# Design review: a helical minibinder for ribosomal protein uL10

## The starting design and how it sits

The starting design is a 76-residue helical minibinder directed against large ribosomal subunit protein uL10 from Mycoplasmatota. All structures and effects on binding described here come from computational prediction, not laboratory measurement.

Target sequence: MSDLREAKVLVVNEITRAIEQSKSVVVAKYQGLTVENLQELRKEAKAHGVSLKVYKNRLVKQATSKLNYEALNDYLVGANIYVFGNEDDISAAKVIANFAKKFQALEIVAGIYENRVIDAKEVAVVATLPTYEEALMILGNSLLTPLRQLGLGMKMLVDENKIQE

Starting design: SRLERETIRYARRLSRALREARRAGFGRRMSRRERRELRGLMKELEWFIRFFRKGGMHELVRVVEEVHENLKKLLA

This is the structural model for those sequences.
């Protein structure tokens, strides 16, 4: 077996494992980004539990074939960066969408979310979802309003009873 | 987390308040607007239940489901 073929097999296995272990995947074209831009993106992604890898599309297509994500393959054109959300299923989309606002050369093309292939428009929707911390704050505030309203209403009933004797 | 624990505490307090309000007959005295607001809350809680279940926050889901059930009983 040639050393080149063995190296490709190892990369395909790496891609397969990365997809399997991730909670979401985003694919973006990065042509036009400088090395400094990519380093900034890697730093920001790491802070949010998101991994970035550059892979040859042909090797990614072998991994998607093994994992039944072949629907992704038609999106894999040109130079792509692959973004893996390792801690949750929305941070990969959020990080890349925010970076794309800053650097228009970065173009989101597709992703894998909830065990299905999604297009760029759907990735943009995922990027708008609240984080778990944001969702907890929204829920907490939503619970407080009725708690206060019920407290006031029951106090009025008690006060009515005192007046009526 | 701390935020999660606080949210669970609020959910438990609300469940208790809803049960007390139901026992006091408050459901029959609620205005049309108040009923609509609580039905809106029920829909919002359904979204949060699905969202947090997906995230594996099982204790939070359980207490929010209890709030939802108590709202349903009050509005019945």
């Amino acid at each position: 077996m040639s050393d080149l073929r063995e190296a490709k097999v190892l990369v395909v296995n790496e891609i397969t494992r990365a997809i399997e272990q991730s909670k979401s995947v985003v694919v973006a074209k990065y042509q036009g980004l400088t090395v400094e831009n990519l380093q900034e993106l890697r730093k920001e992604a790491k802070a949010h539990g998101v991994s970035l890898k550059v892979y040859k599309n042909r090797l990614v297509k072998q991994a998607t074939s093994k994992l039944n994500y072949e629907a992704l393959n038609d999106y894999l054109v040109g130079a792509n960066i692959y973004v893996f959300g390792n801690e949750d299923d929305i941070s990969a989309a959020k990080v890349i969408a925010n970076f794309a606002k800053k650097f228009q050369a970065l173009e989101i093309v597709a992703g894998i979310y909830e065990n299905r292939v999604i297009d760029a428009k759907e990735v943009a929707v995922v990027a708008t979802l609240p984080t778990y911390e944001e969702a907890l704050m929204i829920l907490g505030n939503s619970l407080l309003t009725p708690l206060r309203q019920l407290g006031l209403g029951m106090k009025m009933l008690v006060d009515e009873n005192k007046i009526q004797e | 987390s701390r935020l999660e624990r606080e949210t669970i505490r609020y959910a438990r307090r609300l469940s208790r308040a809803l049960r007390e309000a139901r026992r006091a007959g408050f459901g029959r005295r609620m205005s049309r607007r108040e009923r609509r607001e609580l039905r809106g809350l029920m829909k919002e809680l359904e979204w949060f239940i699905r969202f947090f279940r997906k995230g594996g926050m099982h204790e939070l889901v359980r207490v929010v489901e209890e709030v939802h059930e108590n709202l349903k009983k009050l509005l019945a």

The binder lays its first two helices along a largely hydrophobic helical stretch of the target, from Tyr132 to Leu150. Helix 1 contributes Leu3, Thr7, Tyr10, Leu14, Ala17 and Leu18. Helix 2 contributes Leu41, Glu44 and an aromatic cluster of Trp47, Phe48, Phe51 and Phe52, while its Lys54 reaches the target's Asp89, Tyr113 and Glu114.

Every mutation is in the binder, and residues numbered 89 or higher always belong to the target. Each mutant is compared with the parent sequence, meaning the best design up to that point.

## The middle of helix 2

If we introduce leucine 41 to methionine and glutamate 44 to arginine, the model predicts looser binding. Leu41 rests against the target's Ser142 and Pro146, whereas Met41 shifts to Leu143 and Pro146. Glu44 hydrogen-bonds to Ser142, but Arg44 finds no lasting partner. Both mutations give up Ser142, which may explain the loss, though their effects cannot be separated.

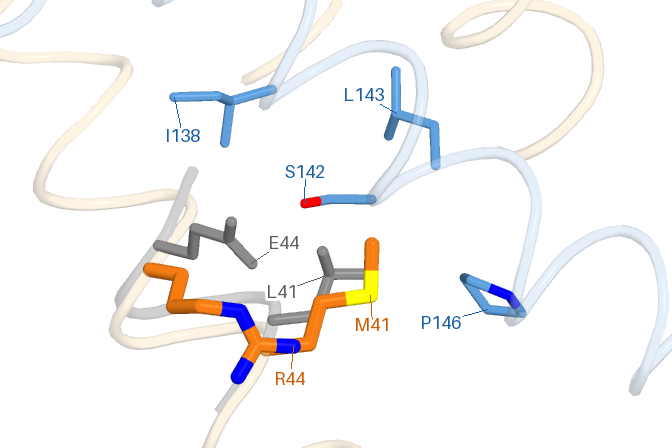
Leucine 41 to methionine and glutamate 44 to arginine near the target's Ser142, Leu143 and Pro146, with old side chains gray, new ones orange and target residues blue. Throughout, dashed lines are the polar contacts of just the one model drawn; the discussion ignores those that don't recur across predictions.

Against the parent sequence, the leucine 41 to valine mutant loses heavily on predicted affinity. The model can no longer place the binder reliably. Valine is shorter than leucine and branches next to the backbone, so it plausibly fails to reach Ser142 and Pro146 while also suiting the helix less well.

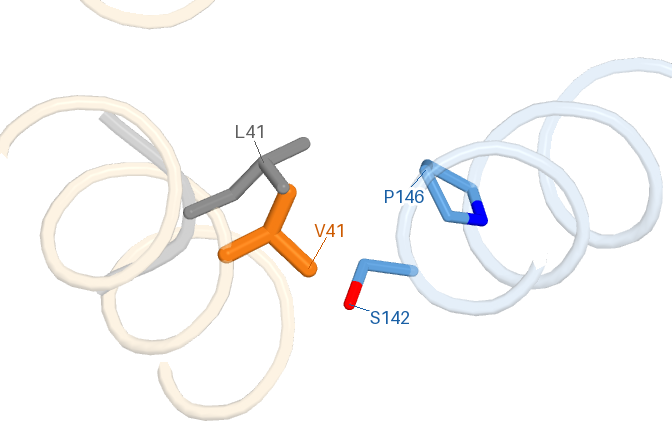
Leucine 41 to valine beside the target's Ser142 and Pro146.

## Helix 1 and the aromatic cluster

Once glutamate 4 to tyrosine is introduced, the binder is expected to be neither tighter nor weaker. Glu4 only grazes the target's Leu136, while the tyrosine ring settles against it, and the binder's Leu60 gains contact with Leu139. This extra hydrophobic contact brings no evident benefit, and the mutation is not kept.

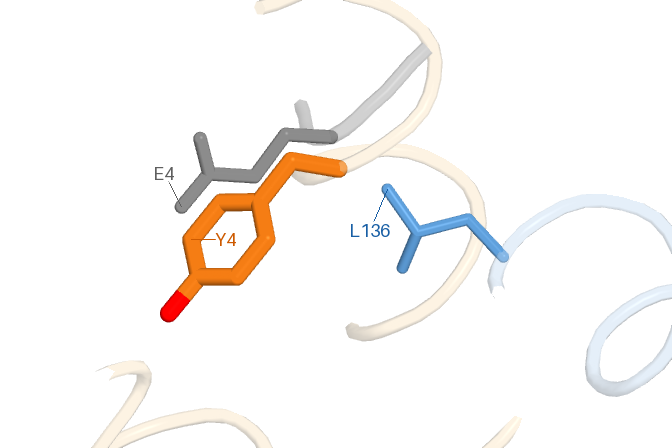
Glutamate 4 to tyrosine beside the target's Leu136.

With leucine 14 to asparagine, glutamate 20 to lysine and phenylalanine 52 to tryptophan, modelled binding moves sharply downward. No dependable pose emerges. In the parent sequence, Leu14 covers the target's Leu143, Pro146 and Leu147, Phe52 covers Ala135, Leu136 and Leu139, and Glu20 merely brushes Met154. A polar amide in the first patch or an oversized ring in the second could each be responsible.

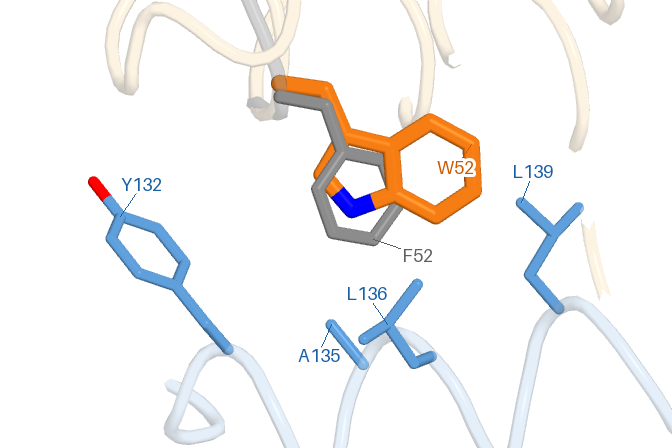
Phenylalanine 52 to tryptophan, overlaid on the parent's pose, with the target's Tyr132, Ala135, Leu136 and Leu139.

Carrying leucine 14 to isoleucine and phenylalanine 51 to arginine, the predicted complex appears far less stable than the parent's. Again the binder's placement is uncertain. Isoleucine stays hydrophobic but changes the shape offered to Leu143, Pro146 and Leu147, while arginine replaces a ring lying against Tyr132 and Ala135 with a flexible, charged chain. The latter is the larger chemical change, but neither is tested alone.

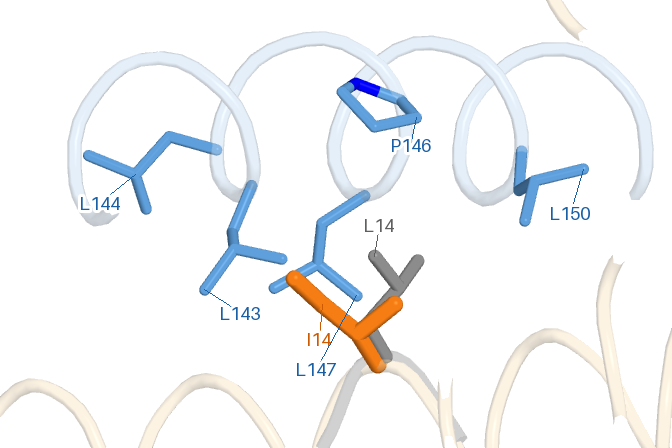
Leucine 14 to isoleucine, overlaid on the parent's pose, with the target's Leu143, Pro146 and Leu147.

The computed outcome of leucine 3 to histidine is essentially no change in engagement of the target. Histidine keeps leucine's contacts with Leu136 and Met137 and turns the contact with Glu133 into a hydrogen bond. Nearby, the binder's Thr7 trades its packing against Leu136 for a hydrogen bond to that residue's backbone. Position 3 seems to accept a polar side chain, but the parent sequence stands.

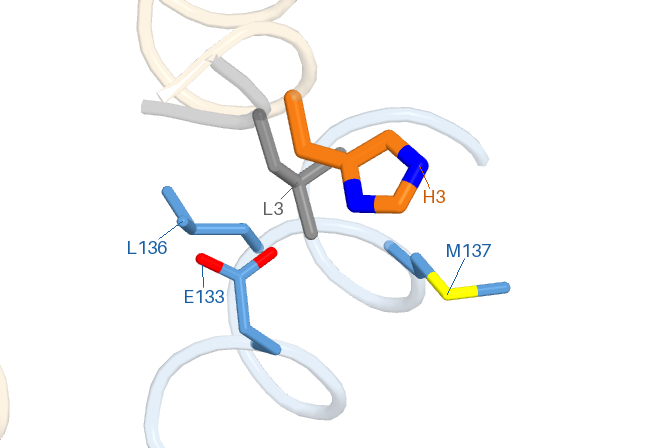
Leucine 3 to histidine with the target's Glu133, Leu136 and Met137.

## Helix 3, the N-terminus and the face around Pro146

If we introduce leucine 60 to glutamate, we see looser predicted binding. Leu60, on helix 3, lightly touches the target's Leu136 and Leu139. Glu60 instead lies against Tyr132 and hydrogen-bonds to it, as Glu4 now also does. The new bonds do not account for a loss; one possibility is that a charge is costly so close to the hydrophobic center of the interface.

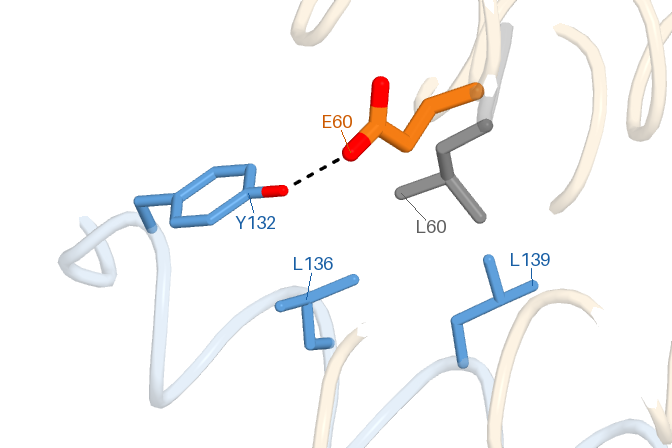
Leucine 60 to glutamate with the target's Tyr132, Leu136 and Leu139.

The mutant combining serine 1 to aspartate with leucine 41 to isoleucine loses badly to the parent sequence on predicted affinity. It has no trustworthy pose. Ser1 makes only glancing contact with Leu136, so suspicion falls on position 41, although the aspartate cannot be cleared. Isoleucine shares valine's branching next to the backbone, suggesting that Ser142 and Pro146 need leucine's shape as well as its hydrophobicity.

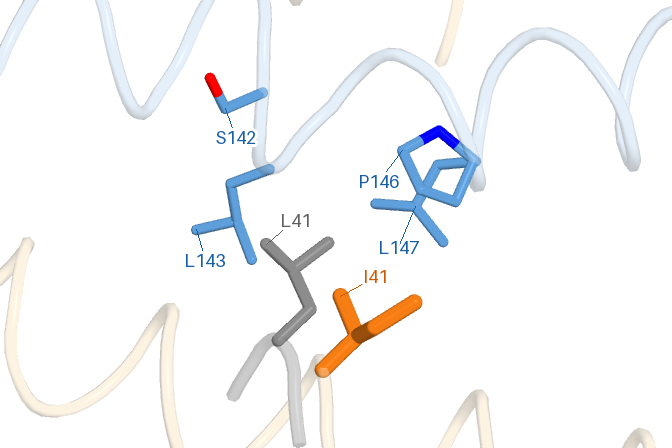
Leucine 41 to isoleucine with the target's Ser142, Leu143, Pro146 and Leu147.

Once leucine 38 to lysine is introduced, the design becomes a tighter binder in the model. Leu38 skims the target's Pro146, Lys38 skims Gln149 and Leu150, and Leu41 loses its contact with Ser142. These contacts do not explain the gain, though lysine may suit a partly exposed position better. This mutant becomes the parent sequence.

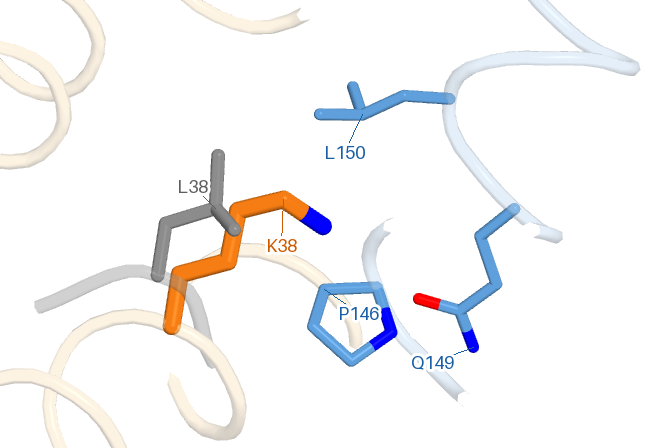
Leucine 38 to lysine near the target's Pro146, Gln149 and Leu150.

## The end of helix 2 and the target's Pro130 loop

Per the model, binding after phenylalanine 51 to tyrosine and glycine 55 to arginine moves upward. Tyr51 preserves the ring's contacts with the target's Pro130, Tyr132 and Ala135 and adds hydrogen bonding to the backbone of Pro130, Thr131 and Tyr132. Where Gly55 hardly meets Tyr132, Arg55 lies against it, forms a salt bridge with Asp89 and takes over the hydrogen bond to Tyr113 from Lys54.

Elsewhere, Leu41 regains Ser142, while the binder's Phe26 and Arg29 slip away from Leu150 and Leu157. Both mutations supply polar groups that match their surroundings, so either may drive the gain. Both are carried forward.

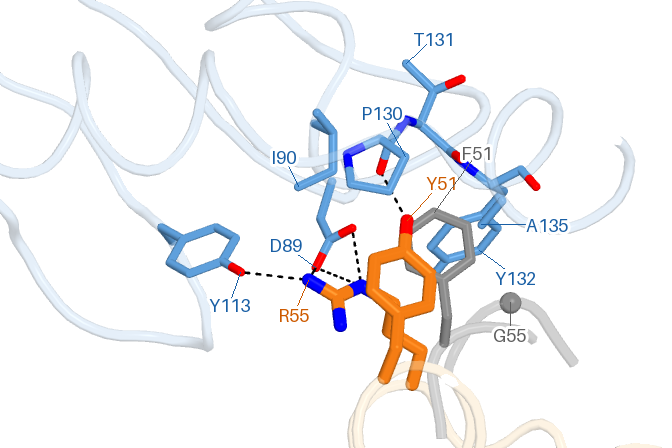
Phenylalanine 51 to tyrosine and glycine 55 to arginine with the target's Asp89, Tyr113, Pro130, Thr131, Tyr132 and Ala135.

Carrying arginine 13 to alanine and tyrosine 51 to methionine, the complex is predicted to be much less stable. The model settles on no convincing pose. Alanine is probably too short to reach Leu147 as Arg13 does, and methionine has neither Tyr51's ring nor its hydroxyl. Both mutants lacking a ring at position 51 fare very poorly, which hints that it matters, although each carries another mutation.

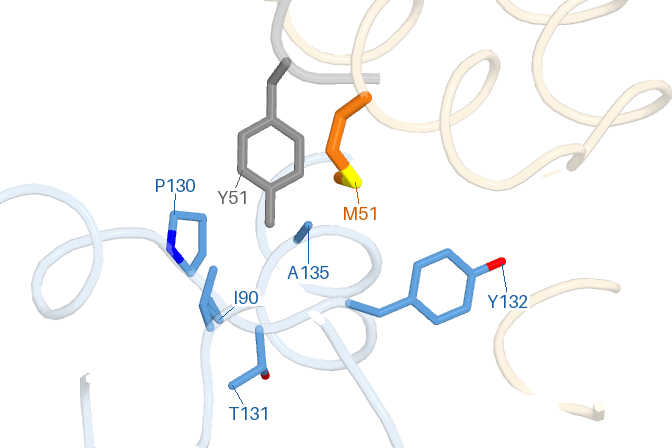
Tyrosine 51 to methionine with the target's Pro130, Thr131, Tyr132 and Ala135.

## The rim near Gln149 and Leu157

The predicted outcome of arginine 29 to asparagine with glutamate 37 to aspartate is no appreciable change. Arg29 and Glu37 have only faint contact with the target's Leu157 and Gln149, respectively, and their shorter replacements make no steady contact at all. These positions appear to contribute little, and the parent sequence is retained.

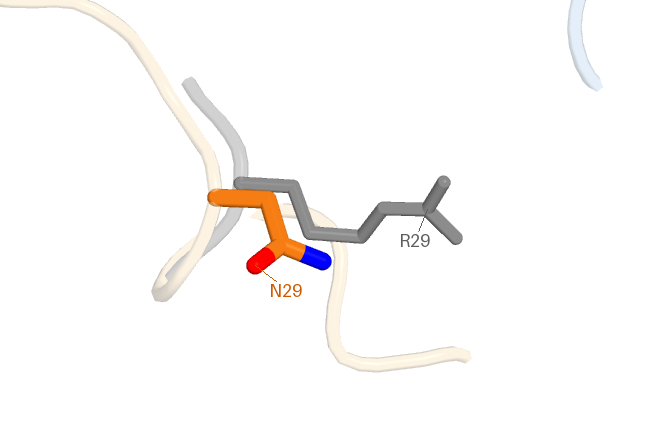
Arginine 29 to asparagine, with the parent overlaid on the mutant's pose and no target residue near enough to show.

## Along the target helix from Tyr132 to Leu150

If we introduce leucine 3 to arginine, tyrosine 10 to methionine and tryptophan 47 to tyrosine, the model shows tighter binding. Arg3 forms a salt bridge with the target's Glu133 and stays against Leu136, though it gives up Met137 here. Met10 keeps Leu143 and Leu144 and also reaches Gly140, where the absence of a side chain may leave room for a flexible neighbor. Tyr47 meets Pro130 as tryptophan does, and Phe26 returns to Leu150. No single mutation can be credited, and all three enter the parent sequence.

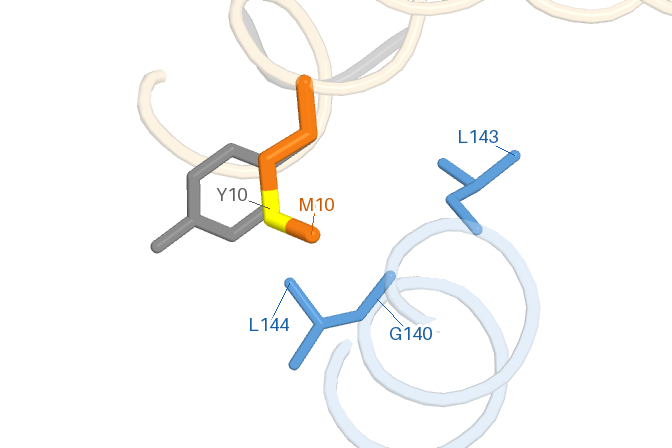
Tyrosine 10 to methionine with the target's Gly140, Leu143 and Leu144.

Against this parent sequence, the mutant with threonine 7 to valine and methionine 57 to alanine wins on predicted affinity. Val7 touches the same Leu136 and Leu139 as threonine, but with a methyl in place of the hydroxyl, a plausible better match for leucines. Ala57 largely withdraws from the target's Tyr132, and the binder's Glu4 gains contact with that ring. Either change could be responsible, and both are kept.

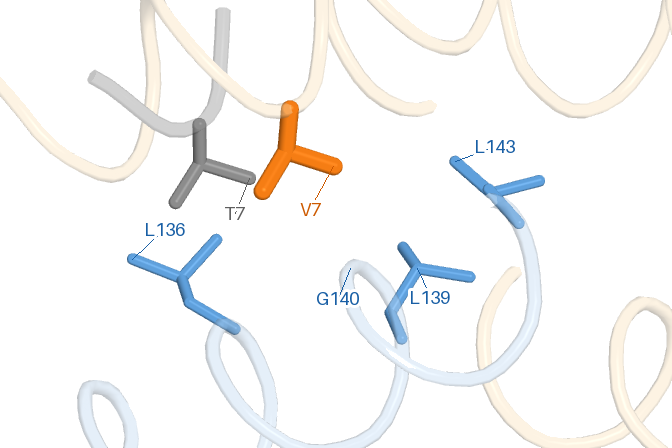
Threonine 7 to valine with the target's Leu136, Leu139, Gly140 and Leu143.

Once arginine 3 to histidine, glutamate 4 to aspartate and phenylalanine 48 to tyrosine are introduced, the design is expected to be a weaker binder. His3 reduces the salt bridge with Glu133 to a hydrogen bond and loses the contacts that Arg3 makes with Leu136 and, in this parent, Met137. Asp4 keeps its partners, Tyr132 and Leu136. Tyr48 also keeps Ala135, Ile138 and Leu139, but brings a hydroxyl into a nonpolar patch. The lost charge pair and that hydroxyl are both reasonable suspects.

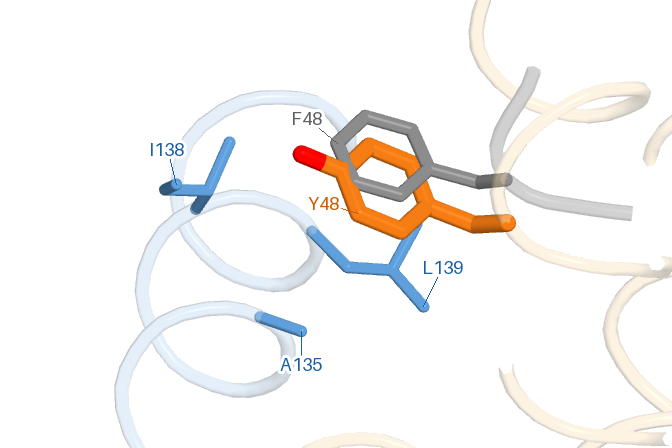
Phenylalanine 48 to tyrosine with the target's Ala135, Ile138 and Leu139.

After leucine 14 to valine, glutamate 37 to proline and leucine 45 to glutamine, modelled binding moves neither up nor down. Val14 holds Leu143 but loses Pro146 and Leu147. Pro37 still grazes Gln149, and Gln45 brushes Pro146 rather than Leu139 and Leu143. Ala17 loses Leu150 and Leu41 loses Ser142, but new contacts from the binder's Val7, Leu60 and Leu71 to Gly140, Leu139 and Pro146 may compensate. Position 14 can thus tolerate branching next to the backbone, at least in this setting. The parent sequence stays.

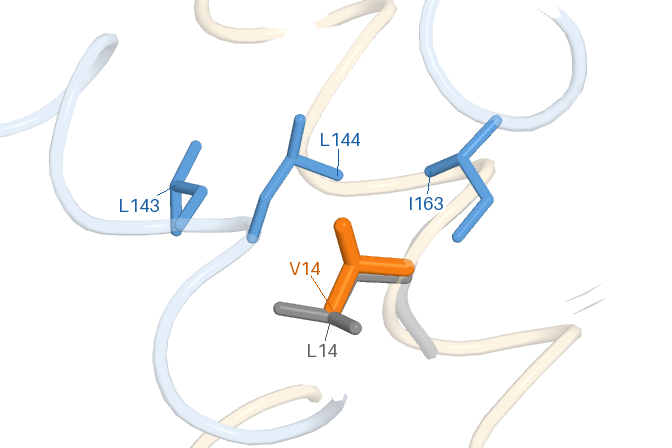
Leucine 14 to valine, with the parent overlaid on the mutant's pose, near the target's Leu143, Leu144 and Ile163.

## The final design

The best design overall is the parent sequence established by threonine 7 to valine and methionine 57 to alanine. It differs from the start by Arg3, Val7, Met10, Lys38, Tyr47, Tyr51, Arg55 and Ala57. It is predicted to bind far better than the starting design, with a confidently modelled interface.

Final design: SRREREVIRMARRLSRALREARRAGFGRRMSRRERREKRGLMKELEYFIRYFRKRGAHELVRVVEEVHENLKKLLA

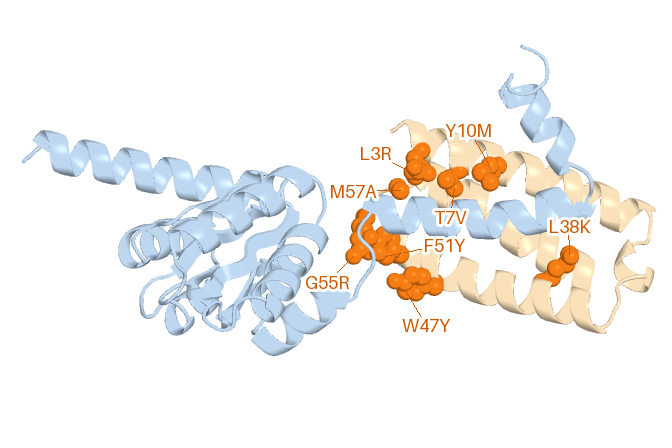
The whole final complex, with the target pale blue, the binder pale orange and side chains that differ from the start as orange spheres.

## What this target wants from a binder

The predictions favor a continuous nonpolar surface along the target helix from Ala135 to Leu150. Binder helix 1 supplies it through Val7, Met10, Leu14, Ala17 and Leu18, and helix 2 through Leu41, Phe48 and Phe52. Leucine is the preferred residue among those tried at position 41, with Glu44 alongside to hydrogen-bond to Ser142.

Around that surface, the model favors designs with well-matched polar groups: tyrosine at 51 for the backbone from Pro130 to Tyr132, arginine at 55 for Asp89 and Tyr113, lysine at 54 for Glu114 and arginine at 3 for Glu133. Most of these arrive in combinations, so their individual worth is uncertain. Lysine at 38 helps on its own, while positions 29 and 37 look permissive.

The predictions argue most directly against valine at 41 and glutamate at 60. Combined mutants also counsel caution over isoleucine at 41, losing the ring at 51, a polar residue at 14, and enlarging the phenylalanines at 48 and 52. An added contact or hydrogen bond does not by itself promise better predicted binding.